# Shaping a nanobody against the toxin RelE

RelE is the toxin of a bacterial addiction module, a system that pairs a toxin with a neutralizing antitoxin. The site addressed here combined the face of a helix, a neighbouring loop rich in nonpolar side chains, and a strand carrying charged ones.

The target sequence: MKPAIFHPAARETIRAFPTAVKRDLGKAILDLQKGHHLGMPLSRPMPEVAVGVEELRIRDEAGIYRTFYFKKSKRGILIPHACVKKTQKTPKHEVALARKRLKEMWDEEQQTHDRA

The starting nanobody: QVQLVESGGGSVQAGGSLRLSCAASGSTSSIRVMGWFRQAPGKEREGVAALFTGDGDTYYANSVKGRFTVSLDNAKNTVYLQMNSLKPEDTALYYCAASRLRYISLGPSGYYQYWGQGTQVTVSA

This is the structural model for those sequences.
């Protein structure tokens, strides 16, 4: 079972999600860790972040709780960013944050690998 | 404690239509998703269509989009699957499913807490 690896900022955001949302998100992440493919509408491809990135979408009255992930890392399931918005379309600044934070996680992976 | 009872299955010629019903009873106020899965002999179970009970948003598998319609009668706690332009490959045991989770998955990874016993749909050439 692959580990789930959170960017610190994503972990902080997810920690603040409602308990019921975190429970549902946990079930979806567990399926990813087991190697299952999640499809629409739960998981949406987000190539505007990077090829292979997807967004989990869990909804309630406050809006859509979005969690970005990348599952093609040798370290496991990378989770660079999360947010909650009422709009159906992911705002451009959230896409940019996800891209930046994923790059930070990739850079950390490369540095650790290079120093081995 | 939710019980799901399907009805409306049967045999039909290709190009025909059928309407499946699934009545939910018991502690139904916690259900956020209702939908339909199907399993043909020798194949994996697959999601067909589902909706959120709160706002009625619907989602369909690509193989049935444009031909099948899922709908909900909230007053009766009953979800329907209208199946039009049926093909032999639609032949399967159709299951009603319900979930308390705040997402829809039509793949095998989705968690549905409640399942019906299934109703057979047979489409002949």
């Amino acid at each position: 079972m692959k580990p789930a690896i959170f960017h610190p900022a994503a972990r902080e955001t997810i920690r603040a999600f409602p308990t019921a949302v975190k429970r549902d998100l946990g079930k979806a992440i567990l399926d990813l860790q087991k190697g299952h493919h999640l499809g629409m509408p739960l998981s949406r491809p987000m190539p505007e972040v990077a090829v292979g990135v997807e967004e989990l979408r869990i909804r309630d009255e406050a809006g859509i709780y979005r969690t970005f992930y990348f599952k093609k890392s040798k370290r496991g399931i990378l989770i660079p960013h999360a947010c909650v918005k009422k709009t159906q379309k992911t705002p451009k600044h959230e896409v940019a944050l996800a891209r930046k934070r994923l790059k930070e996680m990739w850079d950390e992976e490369q540095q650790t690998h290079d120093r081995a | 404690q939710v019980q799901l009872v399907e009805s409306g299955g049967g045999s039909v010629q290709a190009g025909g239509s059928l309407r499946l019903s699934c009545a939910a009873s018991g502690s139904t106020s916690s259900i956020r998703v209702m939908g339909w899965f199907r399993q043909a002999p020798g194949k994996e179970r697959e999601g067909v269509a589902a909706l959120f009970t709160g706002d009625g948003d619907t989602y369909y598998a690509n193989s049935v989009k444009g031909r099948f319609t899922v709908s909900l009668d909230n007053a009766k706690n009953t979800v329907y699957l209208q199946m039009n332009s049926l093909k032999p490959e639609d032949t399967a045991l159709y299951y009603c499913a319900a979930s308390r989770l705040r997402y829809i998955s039509l793949g095998p990874s989705g968690y549905y807490q409640y399942w019906g016993q299934g109703t057979q749909v047979t489409v002949s050439a």

Residues are numbered sequentially along each chain, not by an antibody scheme. All structures and binding outcomes were computed with a model, not measured.

In the starting complex, the nanobody's third binding loop, CDR3, lay across RelE's helix (Asp24, Lys27), loop (Pro41, Leu42) and strand (Ile58, Arg59). Its second binding loop, CDR2, gathered mostly around the target's Arg59. Each candidate was built on the current lead, the best design up to that point.

## The centre of CDR3

The first candidate changed arginine 102 to tyrosine and isoleucine 104 to leucine, and it was predicted to bind far worse. Arg102 had formed a salt bridge with RelE's Asp24, while Ile104 had rested on the target's Pro41, and both had made backbone hydrogen bonds across the interface. The variant could not be placed reliably. Losing the charge pair was a plausible cause, but the substitutions were not tested apart.

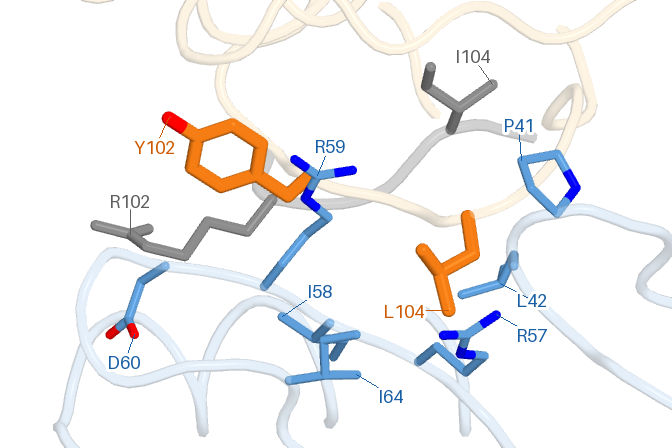
Arginine 102 to tyrosine and isoleucine 104 to leucine, overlaid on the earlier pose, with old side chains gray, new ones orange, and RelE residues including Pro41, Ile58 and Arg59 blue. These views use one predicted model apiece and draw its polar contacts as dashes; a bond that most other predictions lack is treated as absent in the text.

Changing tyrosine 59 to glutamate along with tyrosine 103 to phenylalanine made predicted affinity much lower. The nanobody's Tyr59 had leaned on RelE's Pro41, and Tyr103 had sat among the target's Asp24, Leu42 and Ile58. No convincing complex emerged. Putting a charge beside a nonpolar proline may have hurt, as may removing the hydroxyl at 103.

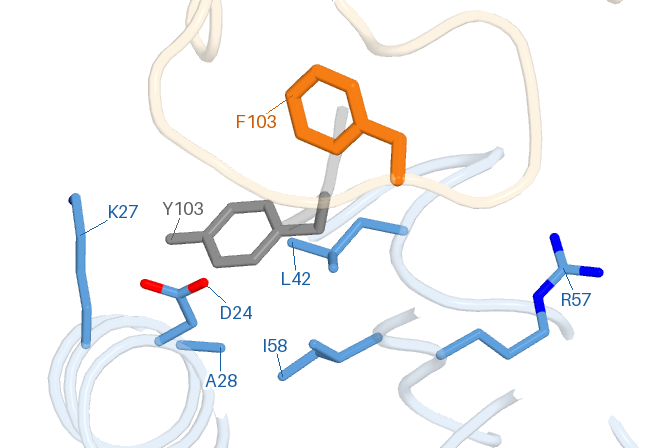
Tyrosine 103 to phenylalanine, near RelE's Asp24, Leu42 and Ile58.

Tyrosine 103 to histidine, made alone, was inferior by the score. Its binding geometry was uncertain, but a smaller, more polar ring was probably a poorer partner for RelE's nonpolar Leu42 and Ile58. The starting design remained the current lead.

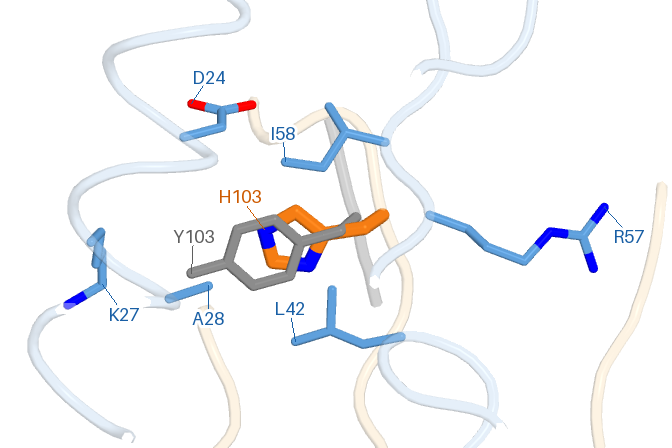
Tyrosine 103 to histidine, with RelE's Asp24, Ala28, Leu42 and Ile58.

## Along the target's loop and helix

With glycine 107 to arginine, the nanobody was expected to be a stronger binder, and this candidate became the current lead. Glycine had made no consistent contact, and arginine only grazed RelE's His37. Elsewhere, the nanobody's Tyr59 reached the target's Met40, and its Tyr111 gained a hydrogen bond to Asp31. The benefit may have been indirect, since replacing a flexible glycine can steady a loop.

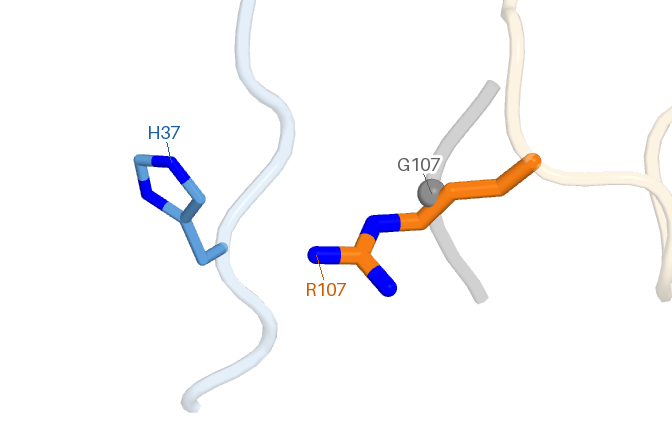
Glycine 107 to arginine, beside RelE's His37.

Predicted affinity was lower after changing leucine 101 to methionine. In the current lead, leucine touched RelE's Lys27, whereas methionine touched Asp24 as well. Meanwhile, the nanobody's Asp57 stopped resting against the target's Arg59. Wider local contact did not pay off, perhaps because it disturbed the fit elsewhere.

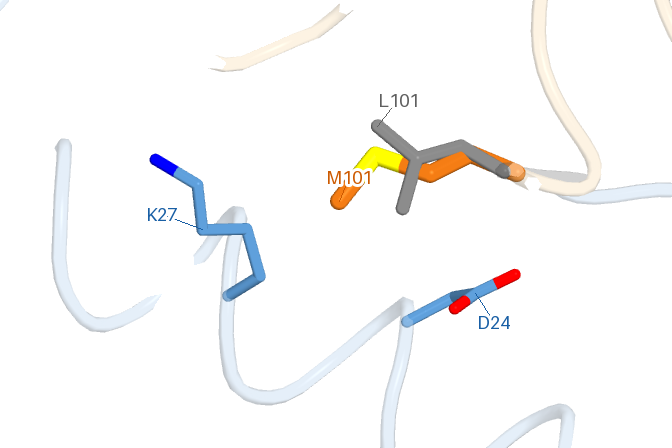
Leucine 101 to methionine, next to RelE's Asp24 and Lys27.

The candidate carrying tyrosine 59 to valine was predicted to bind far worse. The tyrosine had covered RelE's Met40 and Pro41, and without it the model found no dependable arrangement. Valine is nonpolar, but it was probably too short to replace a broad ring against this loop.

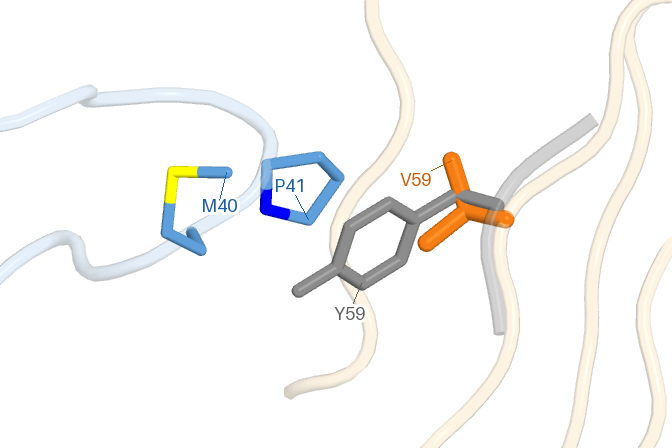
Tyrosine 59 to valine, by RelE's Met40 and Pro41.

## Between the helix and the strand

Aspartate 57 to glutamate, paired with tyrosine 103 to methionine, was far superior by the score, and both substitutions entered the current lead. Met103 kept the tyrosine's contacts with RelE's Asp24, Leu42 and Ile58 and added Lys27 and Ala28 on the helix. The nanobody's Tyr111 also settled against the target's Asp31 and Leu42.

There were losses too. Glu57 still lay against RelE's Arg59 but lacked the aspartate's salt bridge to it and its hydrogen bond to Gln88. The nanobody's Tyr59 left Met40, and its Arg102 left Ala20. A flexible, nonpolar methionine may have fitted between helix and strand better than a rigid ring, although the gain could only be assigned to the pair.

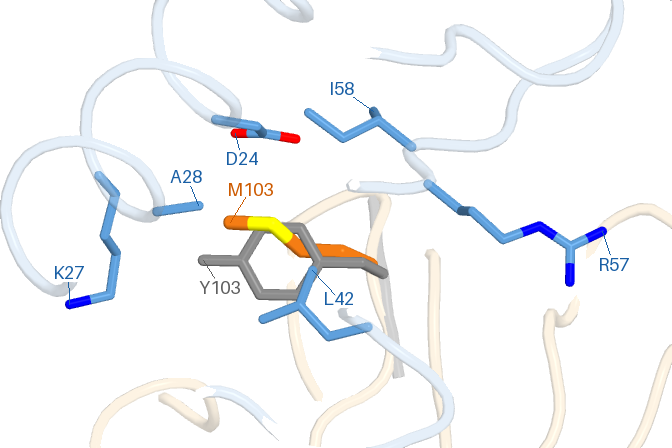
Tyrosine 103 to methionine, among RelE's Asp24, Lys27, Ala28, Leu42 and Ile58.

Next came tyrosine 59 to phenylalanine with leucine 101 to valine, expected to be a much weaker binder. Phe59 stayed on RelE's Pro41, but Val101 held only Asp24 where leucine had now spanned Asp24 and Lys27. The nanobody's Met103 lost Lys27 too. Thinner coverage of the helix or the missing hydroxyl could have been responsible, and a salt bridge from Glu57 to the target's Arg59 did not compensate.

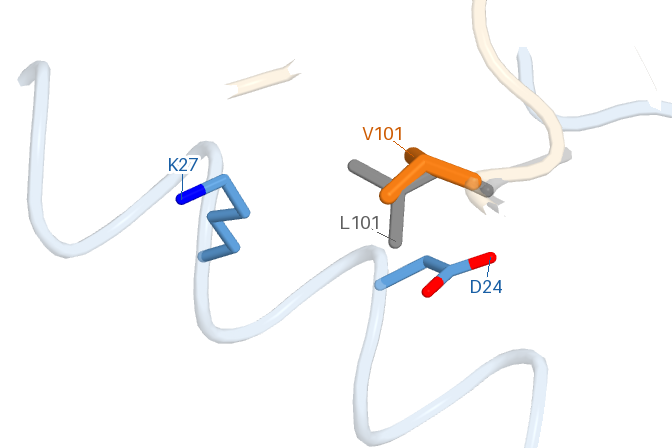
Leucine 101 to valine, alongside RelE's Asp24 and Lys27.

When arginine 102 to lysine was combined with methionine 103 to isoleucine, predicted affinity was far lower. Lys102 preserved the backbone hydrogen bonds and touched RelE's Val21, Ile58 and Asp60, but made no salt bridge with Asp24. The shorter, branched Ile103 missed the target's Lys27 and Ala28. Although Glu57 gained its salt bridge, Ile104 lost its backbone bond to RelE's Leu42, and Tyr111 no longer lay against Asp31. Keeping charge and nonpolar character was apparently insufficient when the shapes changed.

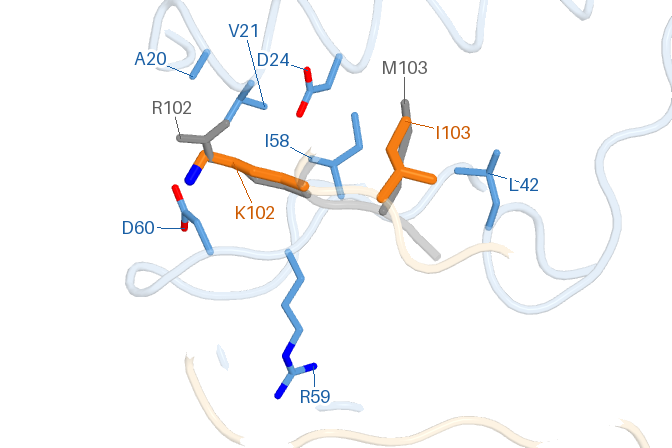
Arginine 102 to lysine and methionine 103 to isoleucine, with RelE's Val21, Asp24, Leu42, Ile58 and Asp60.

## The rim of the site and the strand edge

Changing proline 108 to methionine gave a candidate predicted to bind better, which took over as the current lead. Proline had no lasting contact with RelE, while methionine reached Asp31, His36 and Leu38, where the helix gave way to the loop. The nanobody's Ser105 gained a hydrogen bond to the backbone of Leu38 and contact with Leu42, and its Tyr59 hydrogen-bonded to the target's Arg59. Covering more of this surface seemed to outweigh Arg102 losing its Asp24 salt bridge and its contact with Ile58.

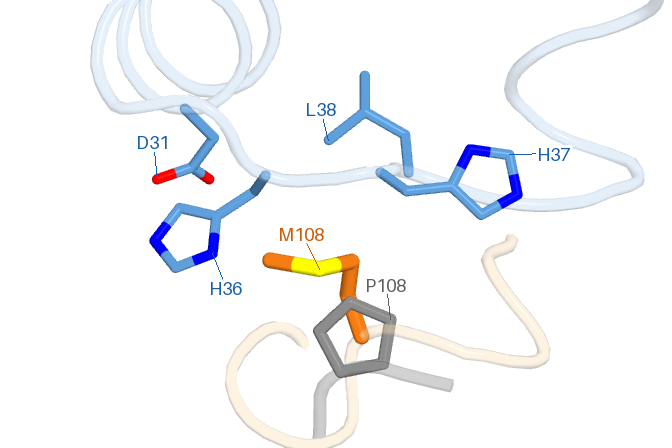
Proline 108 to methionine, near RelE's Asp31, His36, His37 and Leu38.

Arginine 102 to aspartate was far inferior by the score. By this stage, Arg102 engaged RelE's Asp24 and Arg59 through hydrogen bonds involving the backbone, so its side chain might have looked dispensable. Yet the variant had no trustworthy placement. A negative charge near the target's Asp24 and Asp60 was probably repelled.

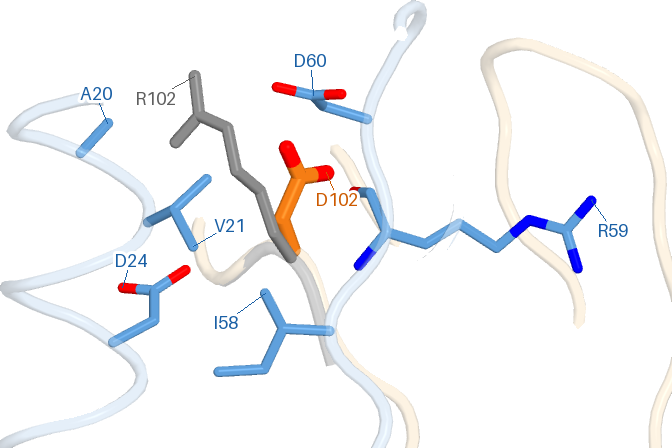
Arginine 102 to aspartate, overlaid on the earlier pose near RelE's Asp24, Arg59 and Asp60.

Arginine 32 to asparagine, in CDR1, together with phenylalanine 52 to tryptophan left predicted affinity about the same. Asn32 gave up a salt bridge to RelE's Glu61, and Trp52 lay against the target's Arg59 as phenylalanine had. On the nanobody, Glu57 traded close packing for a salt bridge, Leu106 gained contact with RelE's Pro41, and Tyr59 and Ser105 lost hydrogen bonds. These shifts may have cancelled out, and neither substitution was kept.

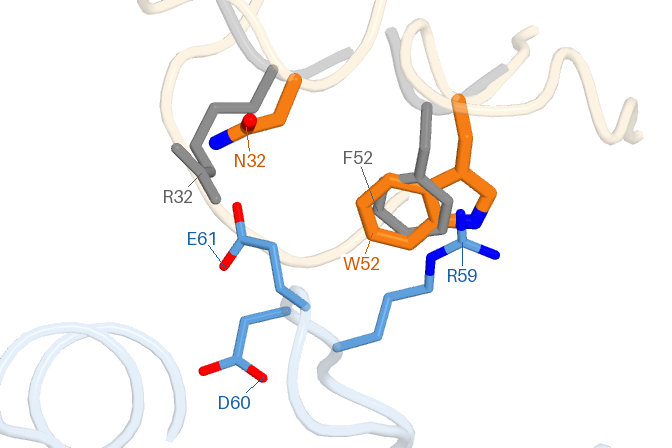
Arginine 32 to asparagine and phenylalanine 52 to tryptophan, with RelE's Arg59, Asp60 and Glu61.

## CDR3 around the target's Leu42

The nanobody with leucine 106 to tryptophan was expected to be a far weaker binder. Leu106 had been joined to RelE's Met40 by a hydrogen bond between their backbones, and the variant could not be positioned with confidence. Tryptophan can form the same bond, so that contact alone did not explain the result. Its bulk may have disrupted the shape of CDR3.

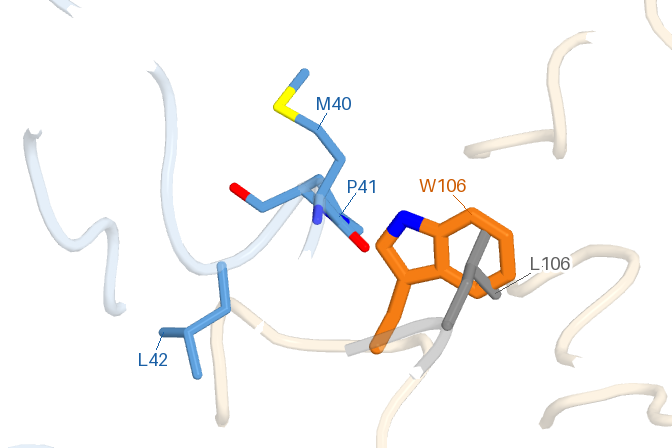
Leucine 106 to tryptophan, overlaid on the earlier pose beside RelE's Met40, Pro41 and Leu42.

For leucine 106 to valine plus tyrosine 111 to proline, predicted affinity was much lower. Tyr111 had lain across RelE's Lys27, Asp31 and Leu42 while hydrogen-bonding to Asp31. No reliable complex was available for comparison. Proline lacks that reach and the hydroxyl, and both new residues restrict the backbone, so either might have unsettled the pairing of position 106 with the target's Met40.

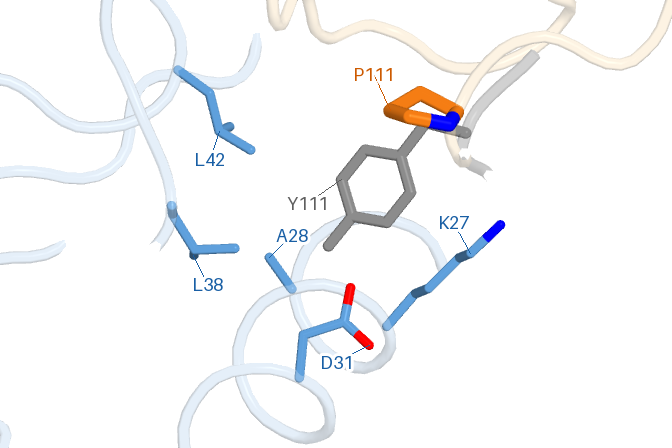
Tyrosine 111 to proline, near RelE's Lys27, Asp31 and Leu42.

A candidate combining isoleucine 104 to phenylalanine with tyrosine 111 to asparagine was predicted to bind about as well as the current lead, which stayed in place. Phe104 retained the contact with RelE's Pro41 and the backbone bond to Leu42. Asn111 exchanged the tyrosine's contacts for a hydrogen bond to the target's Lys27. The nanobody's Tyr59 regained Met40 but lost its bond to Arg59, and Arg107 slipped off RelE's Leu38. The new polar contact or the larger ring at 104 may have offset the losses.

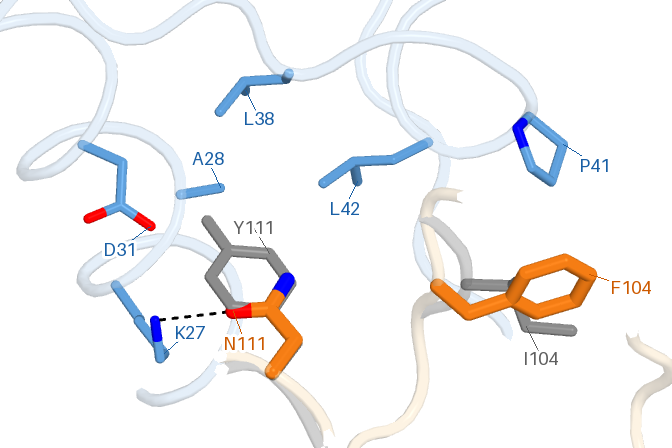
Isoleucine 104 to phenylalanine and tyrosine 111 to asparagine, with RelE's Lys27, Asp31, Pro41 and Leu42.

At the same positions, isoleucine 104 to threonine and tyrosine 111 to isoleucine were together far inferior by the score. Thr104 kept the contacts with RelE's Pro41 and Leu42, but Ile111 merely brushed Leu42 and offered no side-chain hydrogen bond. Met103 lost the target's Lys27 and Arg107 lost Leu38, although Arg102 recovered its Asp24 salt bridge. A looser hold on the helix was a plausible cause, as was the smaller, more polar residue at 104.

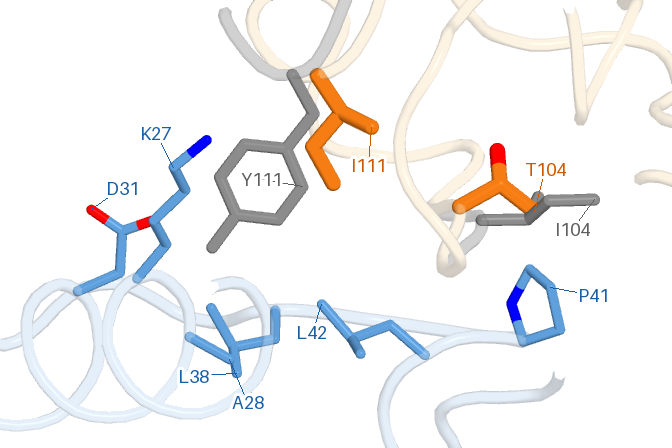
Isoleucine 104 to threonine and tyrosine 111 to isoleucine, with RelE's Lys27, Asp31, Pro41 and Leu42.

## The whole interface

The best design carried aspartate 57 to glutamate, tyrosine 103 to methionine, glycine 107 to arginine and proline 108 to methionine. It was predicted to bind far better than the starting nanobody, and its interface was modelled with confidence.

Its sequence: QVQLVESGGGSVQAGGSLRLSCAASGSTSSIRVMGWFRQAPGKEREGVAALFTGDGETYYANSVKGRFTVSLDNAKNTVYLQMNSLKPEDTALYYCAASRLRMISLRMSGYYQYWGQGTQVTVSA

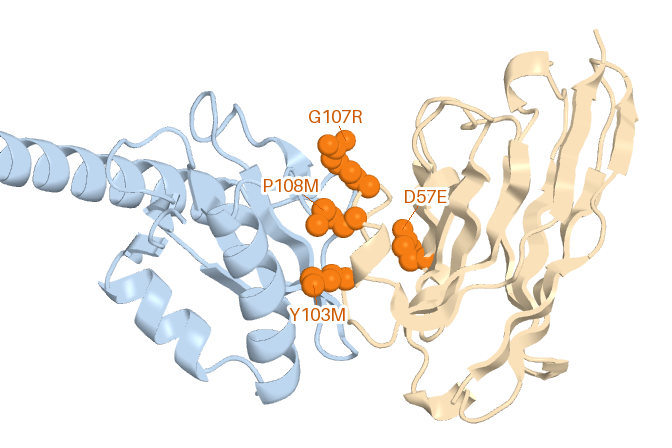
The final complex, with RelE pale blue, the nanobody pale orange, and side chains that differ from the start as orange spheres.

The predictions favored a CDR3 that bonded backbone to backbone with RelE, from binder positions 102, 104 and 106 to the target's Arg59, Leu42 and Met40. Around that frame they favored long, flexible side chains: methionine at 103 between helix and strand (introduced with glutamate at 57), methionine at 108 on the rim, and arginine at 107, which ended up along RelE's His37, Leu38 and Gly39.

They also favored keeping the binder's leucines at 101 and 106, arginine at 102 near the target's acidic residues, and tyrosine at 59 over Pro41. Within paired substitutions, there was room for another aromatic ring at 52, and for a large nonpolar residue at 104 alongside a hydrogen-bonding one at 111. The clearest things to avoid, each tested alone, were a negative charge at 102, a short side chain such as valine at 59 and a bulky ring at 106, followed by histidine at 103 and methionine at 101.